# A helical minibinder against a bacterial FCP1 homology domain

A phenylalanine, set in a loop beside an aspartate, was the most distinctive residue of this site on a bacterial FCP1 homology domain-containing protein.

Target sequence: MNIYLDIDGVILANDIQEAKHSKEFIKYLTDNHNVYWLTTHCKGDAEYTVNFVSRYFDPETIELLKKIKPTNWDTLKTEAIDFDKPFLWFDDQLFDSEKDELDCRNLLDSWIEIDLSKNVDQLKDLIENFPSKSNG

The starting binder had 66 residues and met the site with two helices.

Starting sequence: MSEEIRERIRIILEMYRTGDPEKNADDVEFDEADLTPEERRMVERLKQKVRRRRQRRLRERERQSQ

Every structure and binding verdict here came from computation, with no experiment behind it. Each mutant was made from, and compared with, the best design so far, called the reference.

## The two helices and the target's F95 loop

The first mutant combined M42→Q and R56→Q in helix 2. M42 had rested against the target's L76 and F95, while R56 had paired with its D15 and touched N14 and I16. This variant was a far weaker predicted binder than the reference. It found no reliable placement, perhaps because it gave up both nonpolar packing and a charge pair.

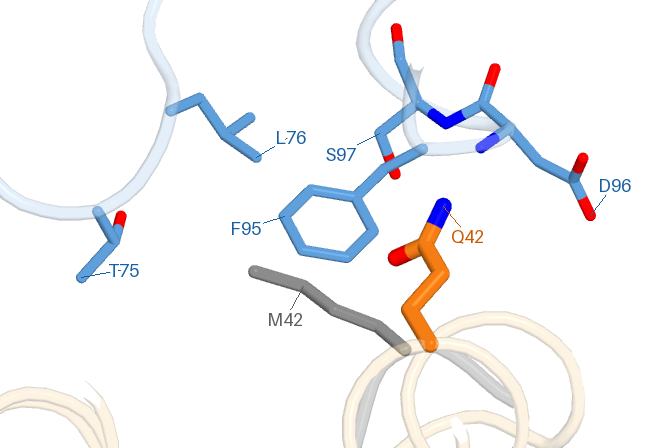
M42→Q laid onto the reference pose, with the old side chain gray, the new one orange, and target residues including L76 and F95 blue. Dashes in these pictures mark polar contacts in a single prediction; the text goes by what most predictions agree on, which may be fewer bonds.

Y16→R and L46→F came next. Y16, in helix 1, had hydrogen-bonded to target D8 and leaned on T40; L46, in helix 2, had touched target F95. With these substitutions, predicted affinity fell. The pose was too uncertain to show why.

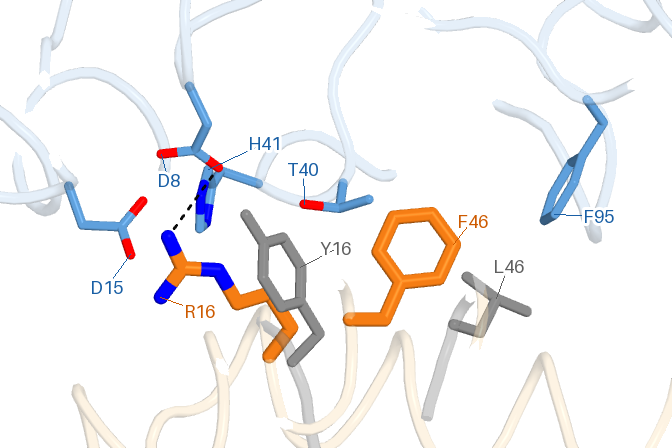
Y16→R and L46→F near target D8, T40 and F95.

E38→I was paired with L46→S. In helix 2, E38 had hydrogen-bonded to target S97 near the like-charged D100, and L46 had covered target F95. The computed verdict was detrimental. No dependable pose emerged, and lost contacts may have outweighed any relief of repulsion.

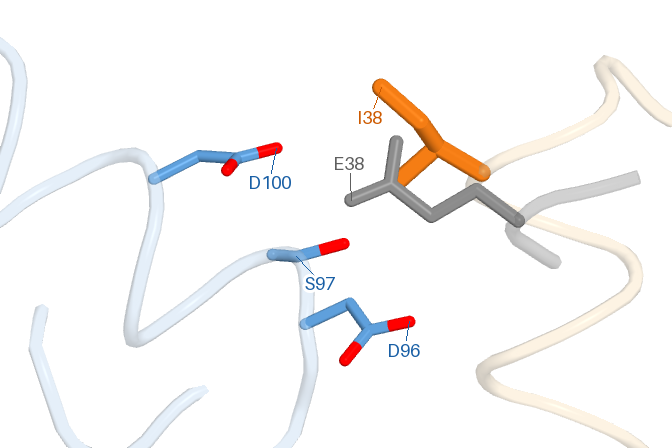
E38→I beside target D96, S97 and D100.

L46→F alone enlarged the side chain facing target F95. The mutant was predicted to bind more weakly than the reference. Its placement was unresolved, but this substitution could have accounted for the earlier loss alongside Y16→R.

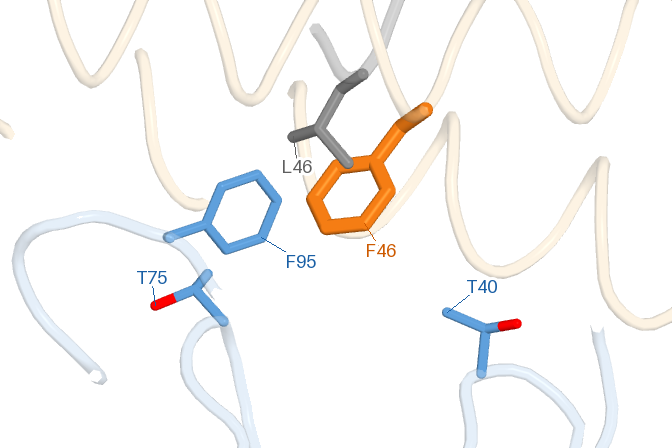
L46→F among target T40, T75 and F95.

## Helix 1 and the target's T75

R6→A shortened a helix 1 side chain that had lain on target T75. Expected affinity decreased. Alanine only grazed T75, and the binder shifted: I9 reached target F95 and R10 reached T75, but R10 lost its salt bridge to target D74, and R17 its hydrogen bond to target Y48. The long arginine probably helped position the helix.

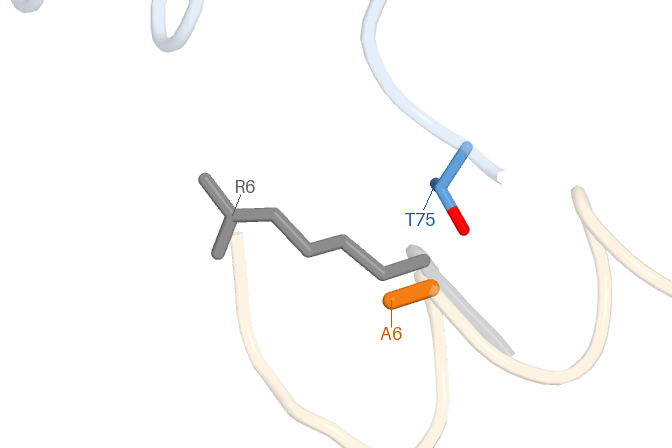
R6→A at target T75, with the old binder laid onto the new pose.

L13→K, R17→L and L46→Q were made together. L13 had touched the target's W73 and T75, R17 its T40, H41 and Y48, and L46 its F95. The prediction was strongly detrimental. With no trustworthy pose, the loss could not be assigned to any one substitution.

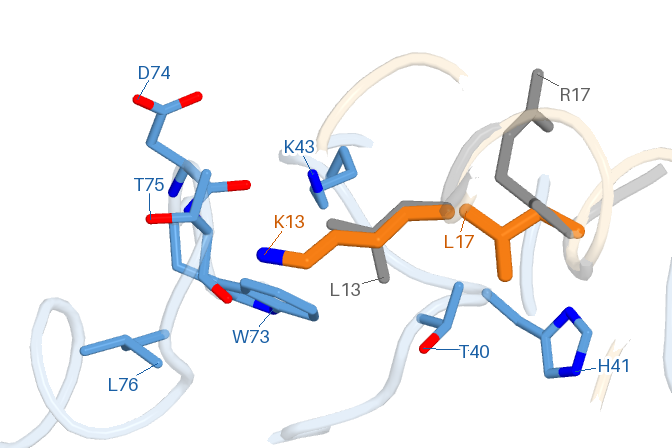
R17→L and L13→K laid onto the reference pose, near target T40, H41, W73 and T75.

## The binder's loops and helix faces

D31→N removed a charge from a binder loop that had no lasting target contact. The variant was about level with the reference in predicted binding and was not kept. Asparagine likewise stayed clear of the target, which probably explained the indifference.

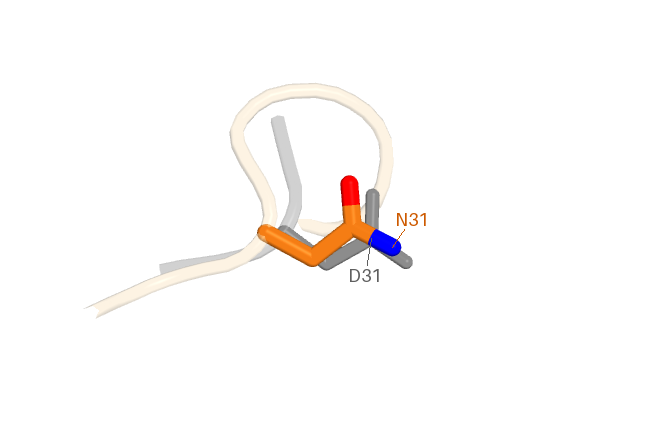
D31→N, with no target residue near enough to draw.

R41→Y and M42→A replaced helix 2 neighbors, the first salt-bridged to target D96 and the second lying against target L76 and F95. Predicted affinity dropped sharply. The binder had no settled position, plausibly because tyrosine lacked the charge and alanine the nonpolar reach.

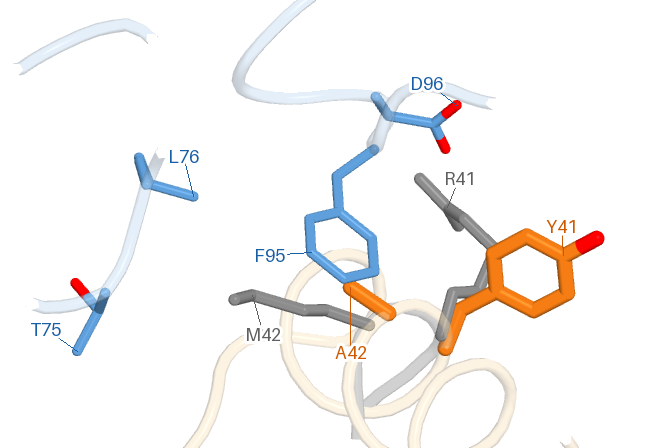
M42→A and R41→Y laid onto the reference pose, by target L76, F95 and D96.

Y16→M and L46→E altered the tyrosine at target D8 and T40 and the leucine at target F95. The computed effect was severely detrimental. No clear pose formed; losing the hydroxyl and setting a carboxylate against an aromatic ring were both possible causes.

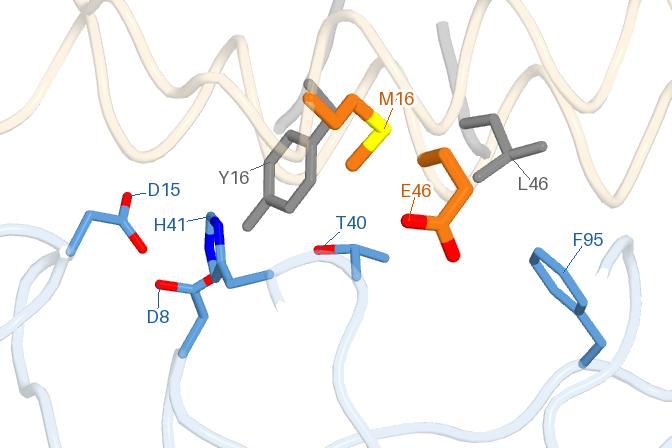
Y16→M and L46→E near target D8, T40 and F95.

M1→I changed the binder's first residue, which had made no consistent contact. This mutant was a weaker predicted binder than the reference. Its pose became uncertain, and the contacts offered no explanation.

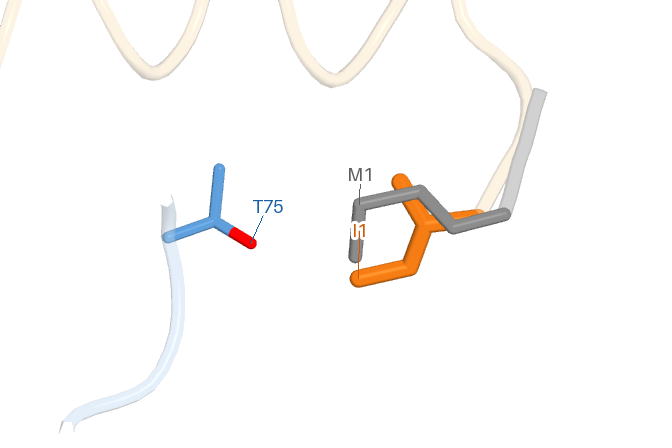
M1→I with target T75.

## Helix 2 along the target's Q93 to D96

R45→Q replaced an arginine that had lain along target Q93 and F95 and hydrogen-bonded to the L94 backbone. Predicted affinity increased, and the mutant became the reference. Glutamine stayed on F95 and bonded to the backbone of target D96. R41 gained packing on D96 and M42 on target T75, though Y16 lost its bond to target D8. The shorter side chain may have let helix 2 sit more snugly.

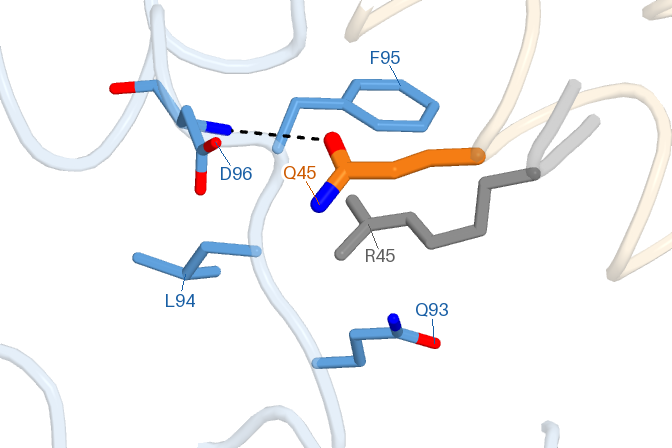
R45→Q along target Q93, L94, F95 and D96.

R17→K, at the contact with target T40, H41 and Y48, accompanied Q45→R, at target F95 and D96. The modelled verdict was heavily detrimental. No pose could be trusted. Since the loss exceeded the earlier gain at position 45, lysine probably stood in poorly for R17 despite its matching charge.

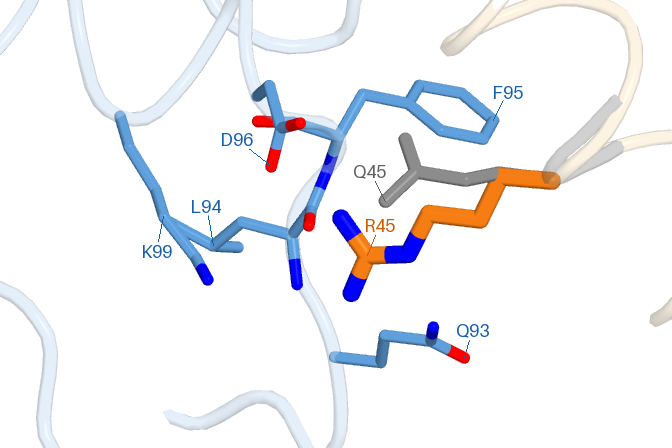
Q45→R laid onto the reference pose, near target Q93, F95 and D96.

I9→V trimmed a helix 1 contact with target T75, and R41→L replaced the salt-bridge partner of target D96. The variant was expected to bind less well than the reference. Valine still touched T75, but leucine scarcely reached D96, and M42 left target T75 and L76. The missing charge pair seemed the likelier cause, though it was not isolated.

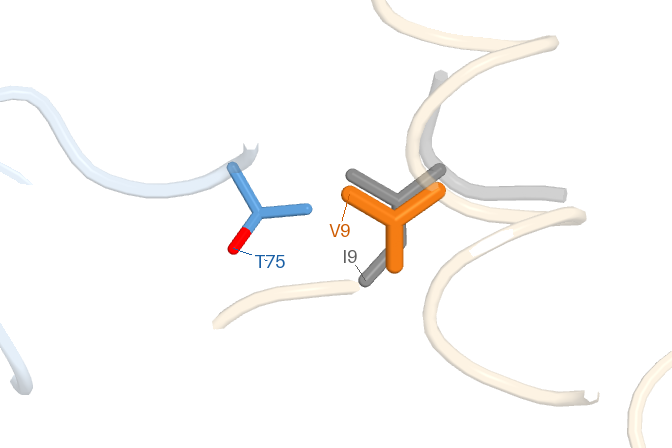
I9→V beside target T75.

L46→P put proline into helix 2, where leucine had met target F95. Predicted affinity stayed about the same, and the reference was retained. Proline still touched F95. M42 lost its packing, while R10, L13 and Y16 gained contacts with target D74, F95 and D8 respectively, possibly offsetting proline's usual cost in a helix.

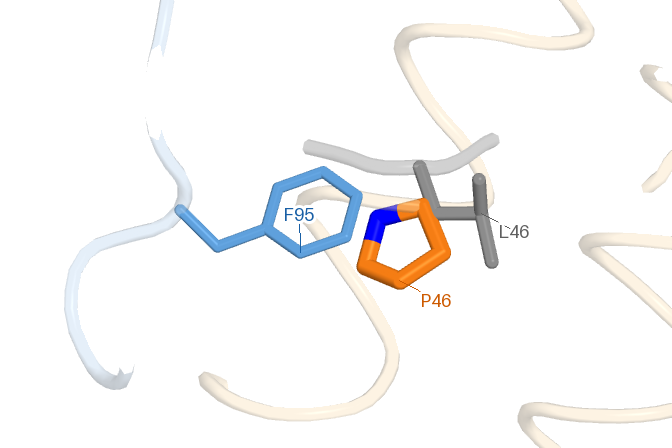
L46→P against target F95.

## The target's W73 loop and the aspartates D8 and D15

L13→Q, L46→F and R59→A came together. L13 had rested on target W73 and L46 on target F95, while R59, in helix 2, had no regular partner. The computed verdict was strongly beneficial, and all three entered the reference. Q13 hydrogen-bonded to target K43 and the D74 backbone, and F46 spanned target T75 and F95. Y16 regained its bond to target D8, and K49 settled on F95 near the like-charged target K77, although R6 and R17 gave up some contacts. Because L46→F alone had hurt the starting design, the ring's fit probably depended on other substitutions, such as Q13 or Q45.

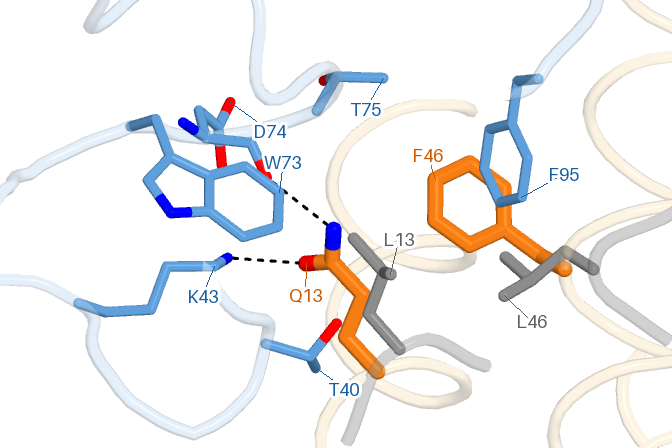
L13→Q and L46→F among target K43, W73, D74, T75 and F95.

Y16→G, R53→F and R56→L all faced an acidic patch. Y16 had contacted target D8 and T40; from helix 2, R53 had formed salt bridges with target D8 and D15, and R56 with D15. Expected affinity fell steeply. The glycine backbone bonded to target H41, F53 lay against target D8, I16, H41 and F52, and L56 against target N14 and I16. The new packing apparently could not replace polar partners for the aspartates.

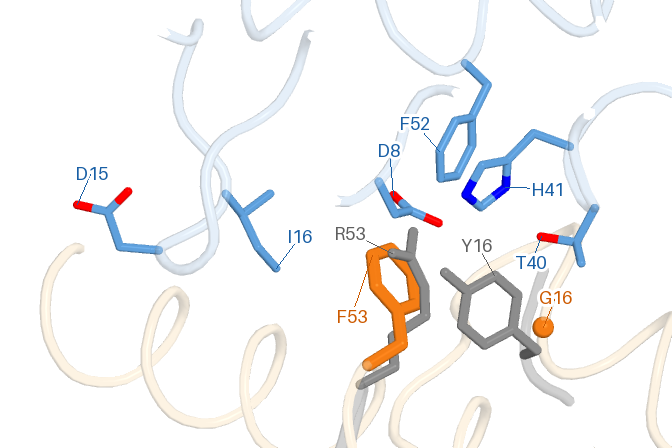
R53→F and Y16→G near target D8, D15, I16, H41 and F52.

Y16→M and R56→N changed the hydrogen-bond partner of target D8 and a salt-bridge partner of target D15. The mutant was a much weaker predicted binder than the reference. Methionine kept only target T40, asparagine hydrogen-bonded to D15 and the target's N14 backbone, and F46 slipped off target T75. The patch seemed to need the hydroxyl, the positive charge, or both.

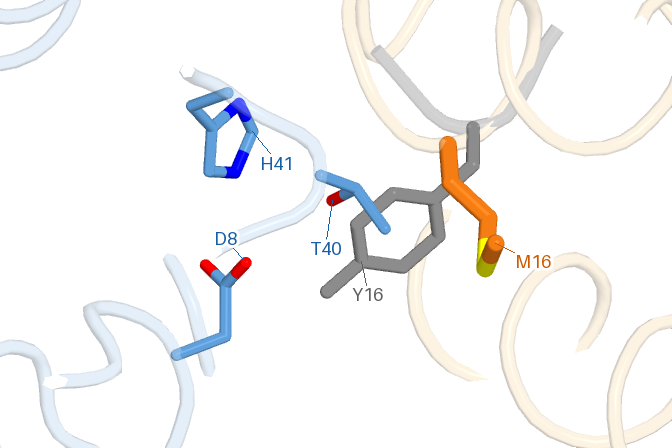
Y16→M near target D8, T40 and H41.

E7→A, at a helix 1 position without stable target contact, was combined with M42→L, where methionine had touched target L76. Predicted affinity rose, and both substitutions were kept. A7 remained uninvolved, while L42 reached F95 as well as L76. Branched leucine probably fitted that surface better, although alanine could have helped by favoring the helix.

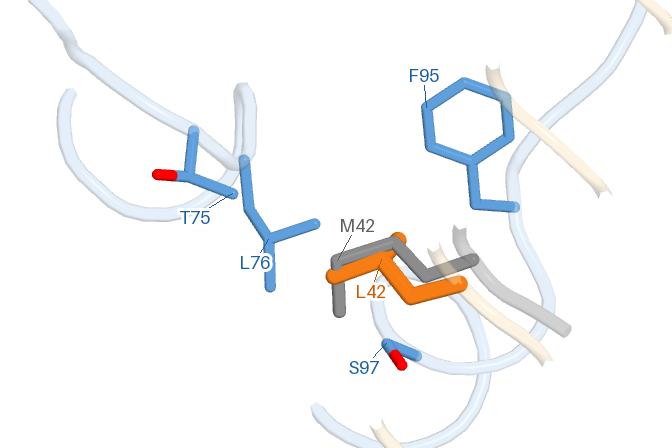
M42→L among target T75, L76, F95 and S97.

## The whole interface

That mutant was the best design overall, carrying E7→A, L13→Q, M42→L, R45→Q, L46→F and R59→A. It was predicted to bind far better than the start, with a confidently modelled interface.

Final sequence: MSEEIRARIRIIQEMYRTGDPEKNADDVEFDEADLTPEERRLVEQFKQKVRRRRQRRLAERERQSQ

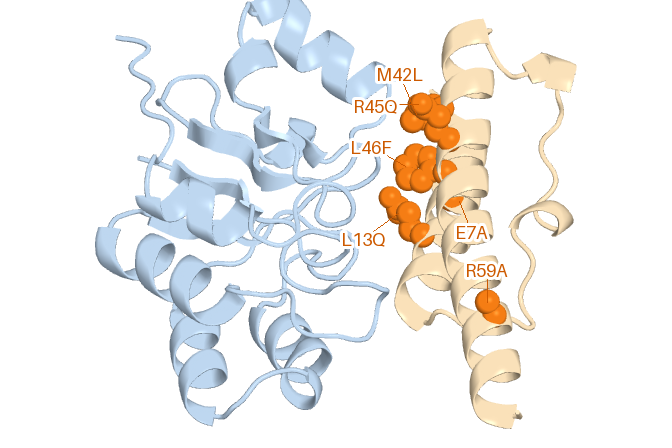
The final complex, with the target pale blue, the binder pale orange, and side chains that differ from the start as orange spheres.

The predictions favored a nonpolar center over the target's T75, L76 and F95, supplied by binder I9, L42 and F46, although phenylalanine succeeded only alongside other substitutions. Next to it they favored glutamines that could bond to the target's backbone, at position 45, the only gain isolated, and at position 13.

Around the rim they favored tyrosine at 16 for target D8, arginine at 17 for target T40 and Y48, and arginines facing the target's aspartates: positions 6 and 10 at D74, 41 at D96, and 53 and 56 at the D8 and D15 patch. They disfavored cutting R6 to alanine and, on the evidence of combined substitutions only, a polar or very small residue at 42, a polar or acidic one at 46, and leaving the aspartates without their hydroxyl and charged partners.